Interviewer: The target is small ribosomal subunit protein bS16 from Desulfovibrio desulfuricans: MAVKLKLTRLGSKKHPFYRVVAATDETRRDGRPLEFLGYYNPMTDPVEVKLDADKIKEWLARGAEPTDTVRALIKKHMA

The starting nanobody is: EVQLVESGGGLVQPGRSLTLSCAASGFTLDDYLMGWYRQAPGKQRELVAAIMRDITFYIDSVRGRFTISRDNAKNSIYLQMNSLRPEDTALYYCARSDDLGATVSSVDYWGQGTQVTVSS

Computed backbone of the complex, before any changes:
């Protein structure tokens, strides 16, 4: 089972925003991620992206696999 | 060269459906937030729906009626508009967002627009 860096939706369907989390398939059964890594709200001006770069780099070094959406956030918003 | 070409607009009666298409060229959709925006006469351009990979966003007035989708093989996005109302009458634009925001200020490329008119 690989650890993924993924988005989970927070808030309502009407006003969604997202947390970036480290998680596995087993943590999905619990509903709790392994770690919170940041926050993404696309509907603000300017866009709100907060990423914990140190934690994300640690998870990537451990072999965690970002989803394509998280990879785009890292590319655009993390130095 | 980046281009976005919309099609599928028309005149329809209230309660009917239309499907809008946007063919993208000069880039692939993968790393961008793509959106449909609309502008009614005398109004500001507003977001309708946006998509990035498997994440979609909708404004409240279209939720449950409109569906945004994409087809990577055709490098295209679509807007299925069901249960159309006169208030949906507008020029509909396909747009690309460079910073992954779903607002007008985030758009770096606009299409030319396709007119949707909902009238009895």
């Amino acid at each position: 089972m690989a650890v993924k860096l993924k988005l989970t939706r927070l808030g309502s369907k009407k006003h969604p925003f997202y947390r970036v989390v480290a998680a596995t398939d087993e943590t999905r059964r619990d509903g709790r991620p392994l770690e919170f890594l940041g926050y993404y709200n696309p509907m603000t001006d300017p866009v709100e992206v907060k990423l914990d770069a140190d934690k994300i780099k640690e998870w990537l070094a451990r072999g965690a696999e970002p989803t394509d959406t998280v990879r785009a956030l890292i590319k655009k918003h993390m130095a | 060269e980046v281009q976005l070409v919309e099609s599928g607009g028309g005149l329809v009666q209230p309660g009917r459906s239309l499907t809008l298409s946007c063919a993208a060229s000069g880039f692939t959709l993968d790393d961008y937030l793509m959106g449909w925006y609309r502008q009614a006469p005398g109004k500001q351009r507003e977001l309708v729906a946006a998509i990035m990979r498997d994440i979609t966003f909708y404004i409240d007035s279209v939720r449950g009626r409109f569906t945004i989708s994409r087809d990577n093989a055709k490098n295209s996005i679509y807007l299925q508009m069901n249960s159309l109302r006169p208030e949906d009458t507008a020029l509909y634009y396909c747009a690309r967002s460079d910073d992954l925001g779903a607002t007008v200020s985030s758009v770096d490329y606009w299409g030319q627009g396709t007119q949707v008119t909902v009238s009895s």

Where do they meet?

Designer: All structures and binding outcomes here are computed, not measured. Numbering runs sequentially along each chain. The nanobody's CDR2 covers the target's Leu7, Tyr18, Tyr40, Asp68 and Thr69. CDR3 touches the target loop from Pro42 to Val47 and the helical stretch from Ala72 to His77.

Interviewer: Each mutant is made from, and compared with, the best design so far. What does Asp99Tyr do?

Designer: Predicted affinity falls. In CDR3, Asp99 rests against target Val47 and makes a backbone hydrogen bond to His77. Tyrosine may be too bulky, but the mutant has no reliable pose to confirm that.

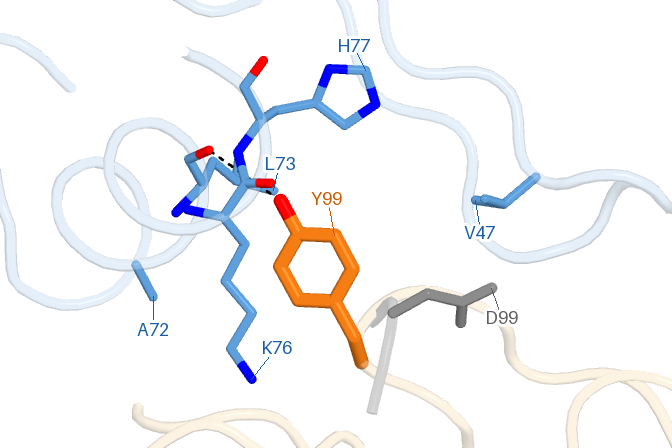
Asp99Tyr near target Val47 and His77, with the old side chain gray, the new one orange and target residues blue. Dashes in these pictures mark polar contacts in a single prediction; a bond that most other predictions lack is treated as absent in the text.

Interviewer: And its neighbor, Asp98Gln?

Designer: Computed binding stays about level, so Asp98 remains. Glutamine loses the salt bridge and backbone hydrogen bond to target Lys76, suggesting that they contribute little.

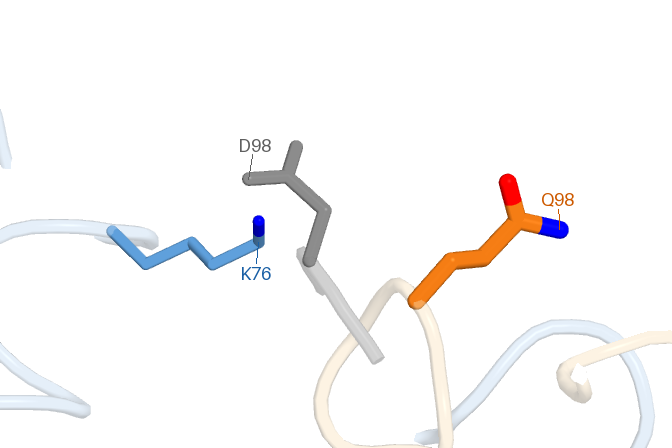
Asp98Gln beside target Lys76.

Interviewer: What about Leu33Ala, in CDR1?

Designer: It is predicted to weaken binding. Leu33 only grazes target Tyr40 and Pro42, and the mutant's placement is uncertain, so contacts don't explain the loss.

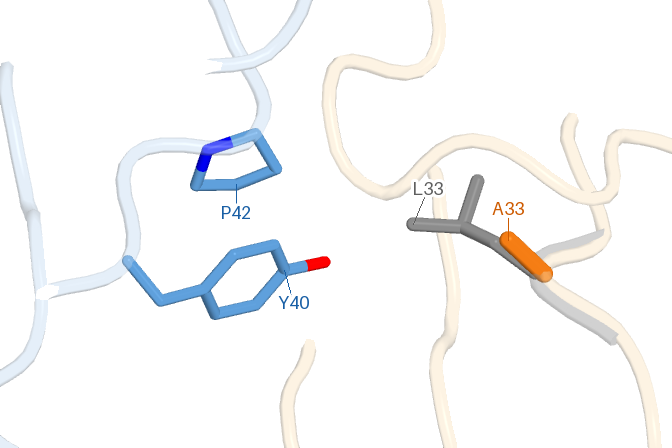
Leu33Ala laid onto the earlier pose, near target Tyr40 and Pro42.

Interviewer: Thr103Pro, in CDR3?

Designer: Computed binding goes down. Thr103 skims the target loop from Pro42 to Asp45. No dependable pose emerges, though proline might distort the backbone beside binder Ala102, which hydrogen-bonds to that loop.

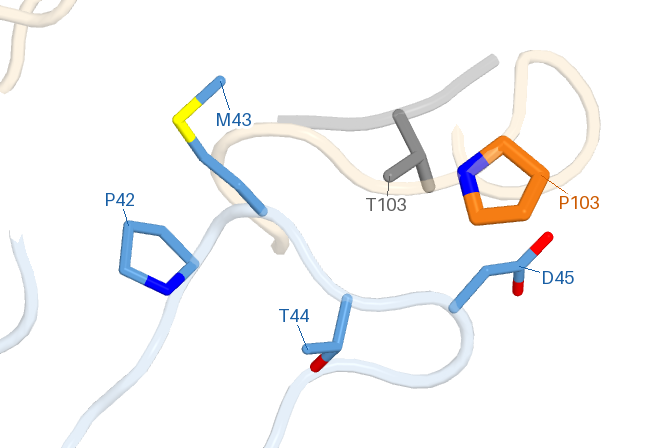
Thr103Pro laid onto the earlier pose, along target Pro42 to Asp45.

Interviewer: How does Phe57Asn fare?

Designer: Predicted affinity falls. This CDR2 ring lies against target Tyr18, Pro42 and Met43. Polar asparagine probably suits that greasy patch poorly, although its own contacts are unresolved.

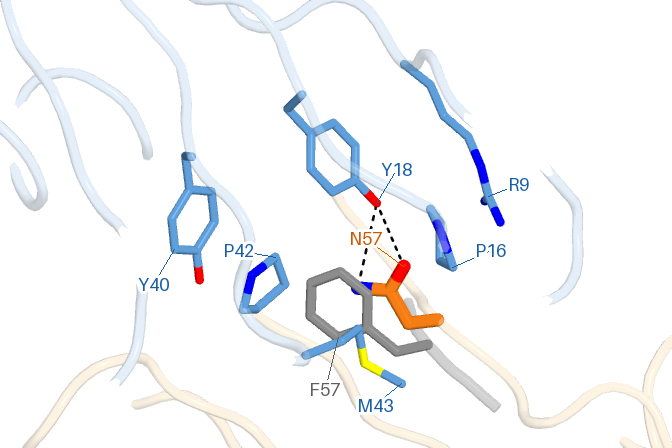
Phe57Asn near target Tyr18, Pro42 and Met43.

Interviewer: Ala102Asp/Ser105Asp?

Designer: Together they are predicted to weaken binding. Ala102 pairs backbone to backbone with target Pro42, and Ser105 hydrogen-bonds to target Asp45. That aspartate could repel the added negative charges, but the pose is uncertain and neither replacement is isolated.

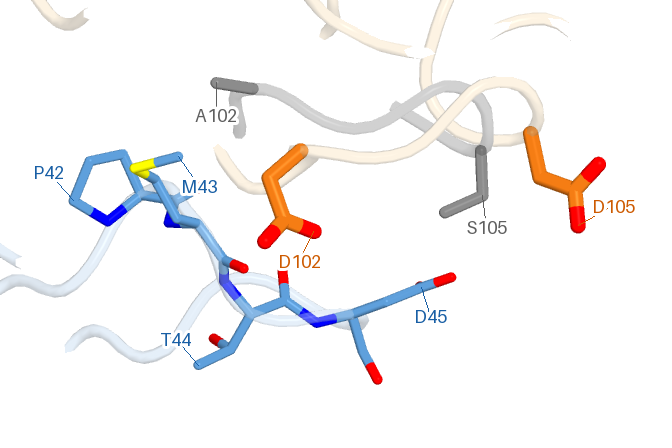
Ala102Asp/Ser105Asp laid onto the earlier pose, near target Pro42 and Asp45.

Interviewer: What happens with Leu100Ile?

Designer: Computed binding goes down. In CDR3, Leu100 nestles against target Ala72, Leu73 and Lys76, with a backbone hydrogen bond to Tyr40. Isoleucine cannot be placed reliably; branching nearer the backbone may spoil the fit.

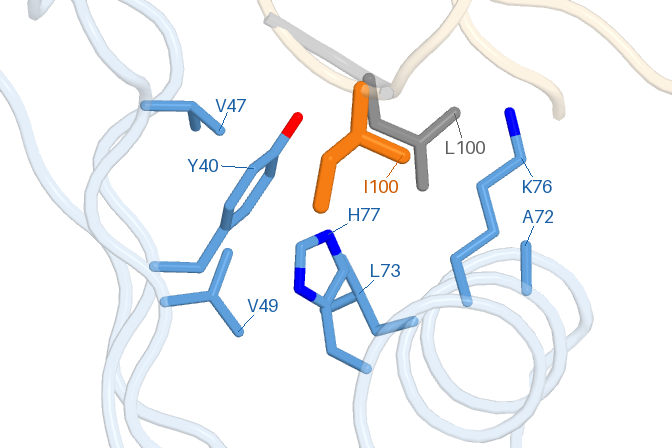
Leu100Ile among target Tyr40, Ala72, Leu73 and Lys76.

Interviewer: Met52Ile/Ser105Asp?

Designer: Predicted affinity falls, with no trustworthy pose. Met52, in CDR2, leans on target Tyr40 and Thr69. Branching there, an acid facing target Asp45, or both could be responsible.

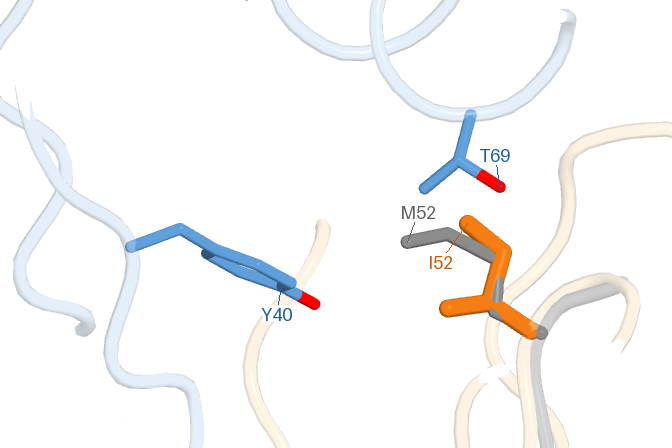
Met52Ile beside target Tyr40 and Thr69.

Interviewer: And Leu33Trp?

Designer: It is predicted to weaken binding, and its contacts are unclear. Since both shrinking and enlarging this side chain hurt, leucine may help support the nanobody's own loops.

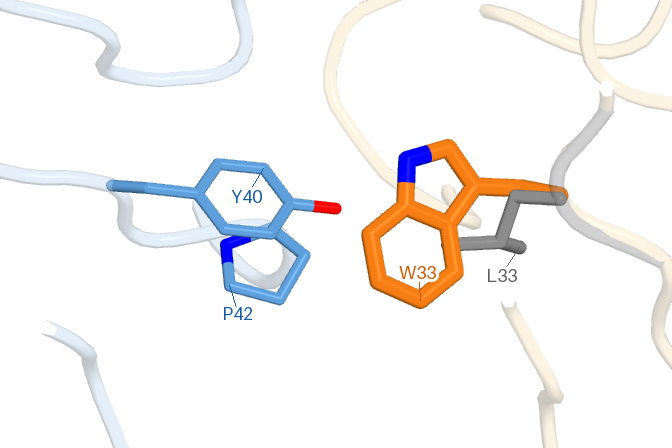
Leu33Trp laid onto the earlier pose, near target Tyr40 and Pro42.

Interviewer: What does Arg53Trp do?

Designer: Predicted affinity rises, making this the best design so far. Arg53, in CDR2, both touches target Asp68 and forms a salt bridge with it. Tryptophan keeps the packing and loses the bridge, so a broad ring covering the helix may matter more than pairing charges.

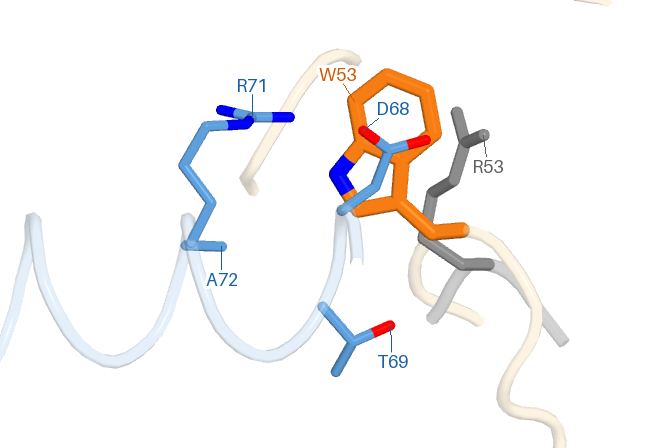
Arg53Trp near target Asp68, Thr69, Arg71 and Ala72.

Interviewer: With Trp53 carried forward, what about Leu33Tyr/Asp54Asn?

Designer: Computed binding goes down sharply. Leu33 just brushes target Tyr40, as CDR2's Asp54 does target Thr69. With no reliable mutant pose, those light contacts leave the drop unexplained.

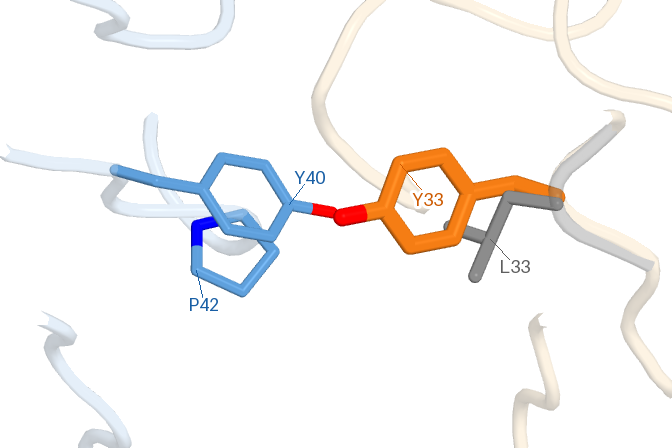
Leu33Tyr laid onto the earlier pose, near target Tyr40 and Pro42.

Interviewer: Leu33Tyr/Asp99Phe?

Designer: Predicted affinity falls steeply. Phenylalanine might disrupt Asp99's contacts with target Val47 and His77, but the pose is unresolved and Tyr33 may share the blame.

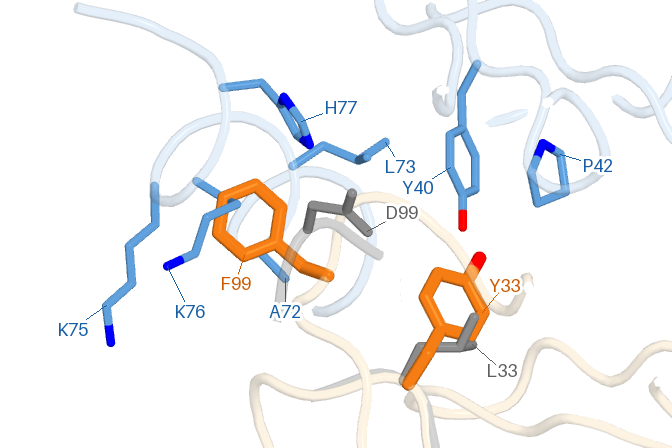
Leu33Tyr/Asp99Phe laid onto the earlier pose, near target Tyr40, Lys76 and His77.

Interviewer: Gly101Arg/Thr103Ile, both in CDR3?

Designer: The pair is predicted to weaken binding greatly. Gly101 lightly meets target Pro42 and Val47, while Thr103 now rests on target Met43. Larger side chains may crowd this loop, though no dependable pose shows it.

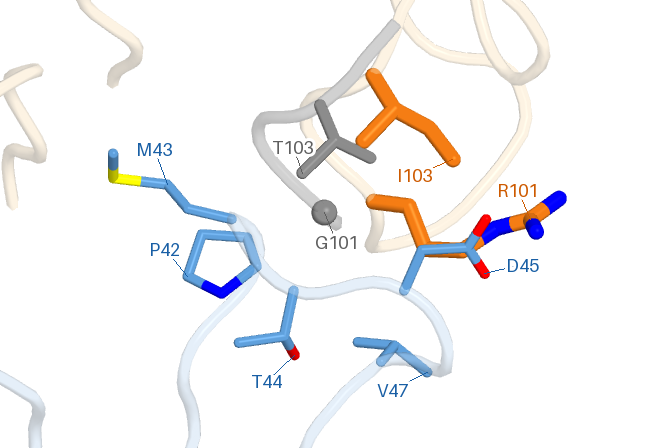
Gly101Arg/Thr103Ile near target Pro42, Met43 and Val47.

Interviewer: How about Ile55Gln/Leu100Val?

Designer: Computed binding goes down. In CDR2, Gln55 keeps target Leu7 and Thr69, adding a backbone hydrogen bond to the latter, but loses Tyr18. Val100 keeps target Tyr40 and Leu73 and gains Val47, but no longer reaches Ala72 or Lys76. Elsewhere, the salt bridge to target Lys76 and hydrogen bond to His77 disappear, while binder Leu47 and Met52 gain contacts. Poorer hydrophobic coverage at either replaced position is a plausible cause.

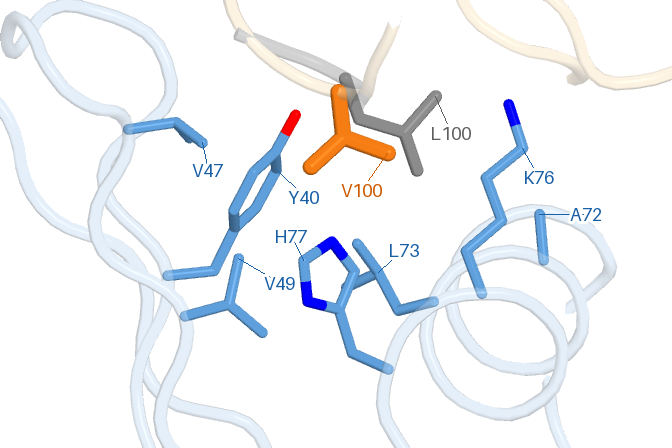
Leu100Val among target Tyr40, Val47, Ala72 and Leu73.

Interviewer: Trp53Arg/Ser105His?

Designer: Predicted affinity falls a long way. Arg53 regains its salt bridge to target Asp68, and His105 keeps the hydrogen bond to target Asp45 while adding packing, so the contacts don't account for it. Losing tryptophan probably contributes, and histidine may add a cost.

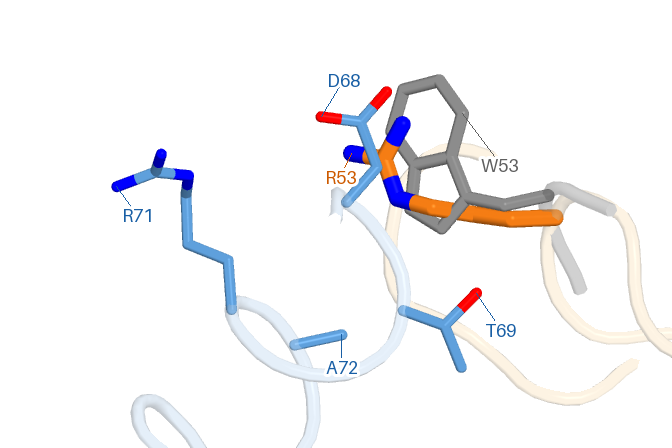
Trp53Arg near target Asp68 and Thr69.

Interviewer: Phe57Pro/Asp99Gly?

Designer: This pair is predicted to strengthen binding and becomes the best design so far. Position 57 shifts its packing from target Pro42 to Met43. Gly99 gives up target Val47 and His77, only grazing Lys76. Binder Asp31 and Asp54 gain backbone hydrogen bonds to target Lys76 and Thr69, respectively, and Ile55 trades target Leu7 for Tyr40. Binder Asp98 loses its salt bridge, and Leu100 loses target Ala72. A rigid proline and a flexible glycine may let the loops settle differently, but neither can be credited alone.

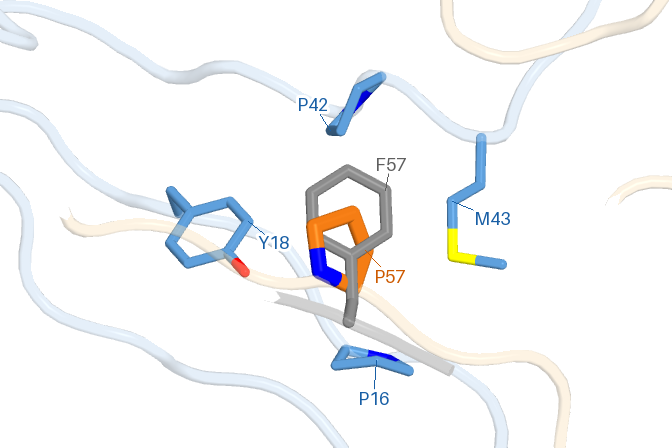
Phe57Pro near target Tyr18, Pro42 and Met43.

Interviewer: With those carried forward too, what does Leu33Tyr do alone?

Designer: Computed binding goes down. Where leucine made only glancing contact, tyrosine hydrogen-bonds to target Tyr40 and presses on Pro42. However, binder Met52 and Ile55 both lose target Tyr40, picking up Ala72 and Leu7, respectively. The new bond may displace more valuable packing.

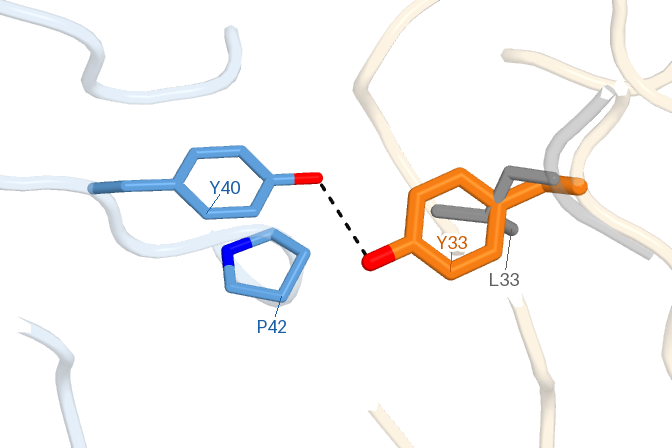
Leu33Tyr beside target Tyr40 and Pro42.

Interviewer: Which design ranks highest overall?

Designer: The one carrying Arg53Trp/Phe57Pro/Asp99Gly: EVQLVESGGGLVQPGRSLTLSCAASGFTLDDYLMGWYRQAPGKQRELVAAIMWDITPYIDSVRGRFTISRDNAKNSIYLQMNSLRPEDTALYYCARSDGLGATVSSVDYWGQGTQVTVSS

Its predicted binding is far stronger than the start's, and its interface is modelled with moderate confidence.

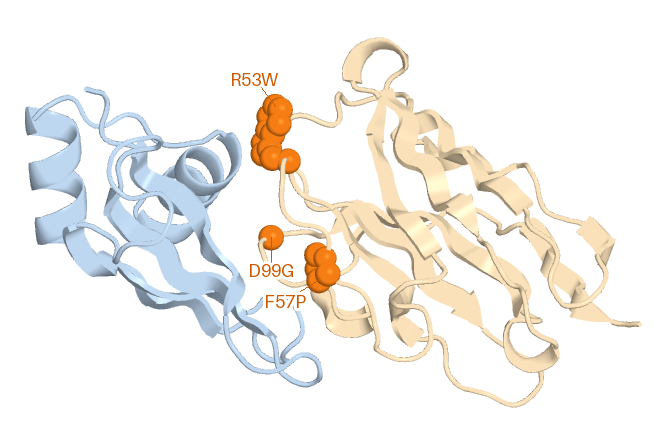
The final complex, target pale blue and binder pale orange, with side chains that differ from the start as orange spheres.

Interviewer: What does this target want from a binder?

Designer: The predictions favor hydrophobic packing around target Tyr40, supplied by binder Met52, Ile55 and Leu100, with leucine preferred over isoleucine at 100. At binder position 53, they favor tryptophan over arginine against target Asp68 and Thr69. Pro57 and Gly99 are favored as a pair.

Polar contacts surround that core: binder Asp31 with target Lys75 and Lys76, Asp54 with target Thr69, Ala102's backbone with target Pro42, and Ser105 with target Asp45. The salt bridge from binder Asp98 looks dispensable.

On the binder, the predictions favor keeping Leu33 despite its light contact, and avoiding asparagine at 57, aromatics at 99 and proline at 103. They also disfavor acids at 102 and 105 and larger side chains at 101 and 103, though that evidence comes only from paired replacements.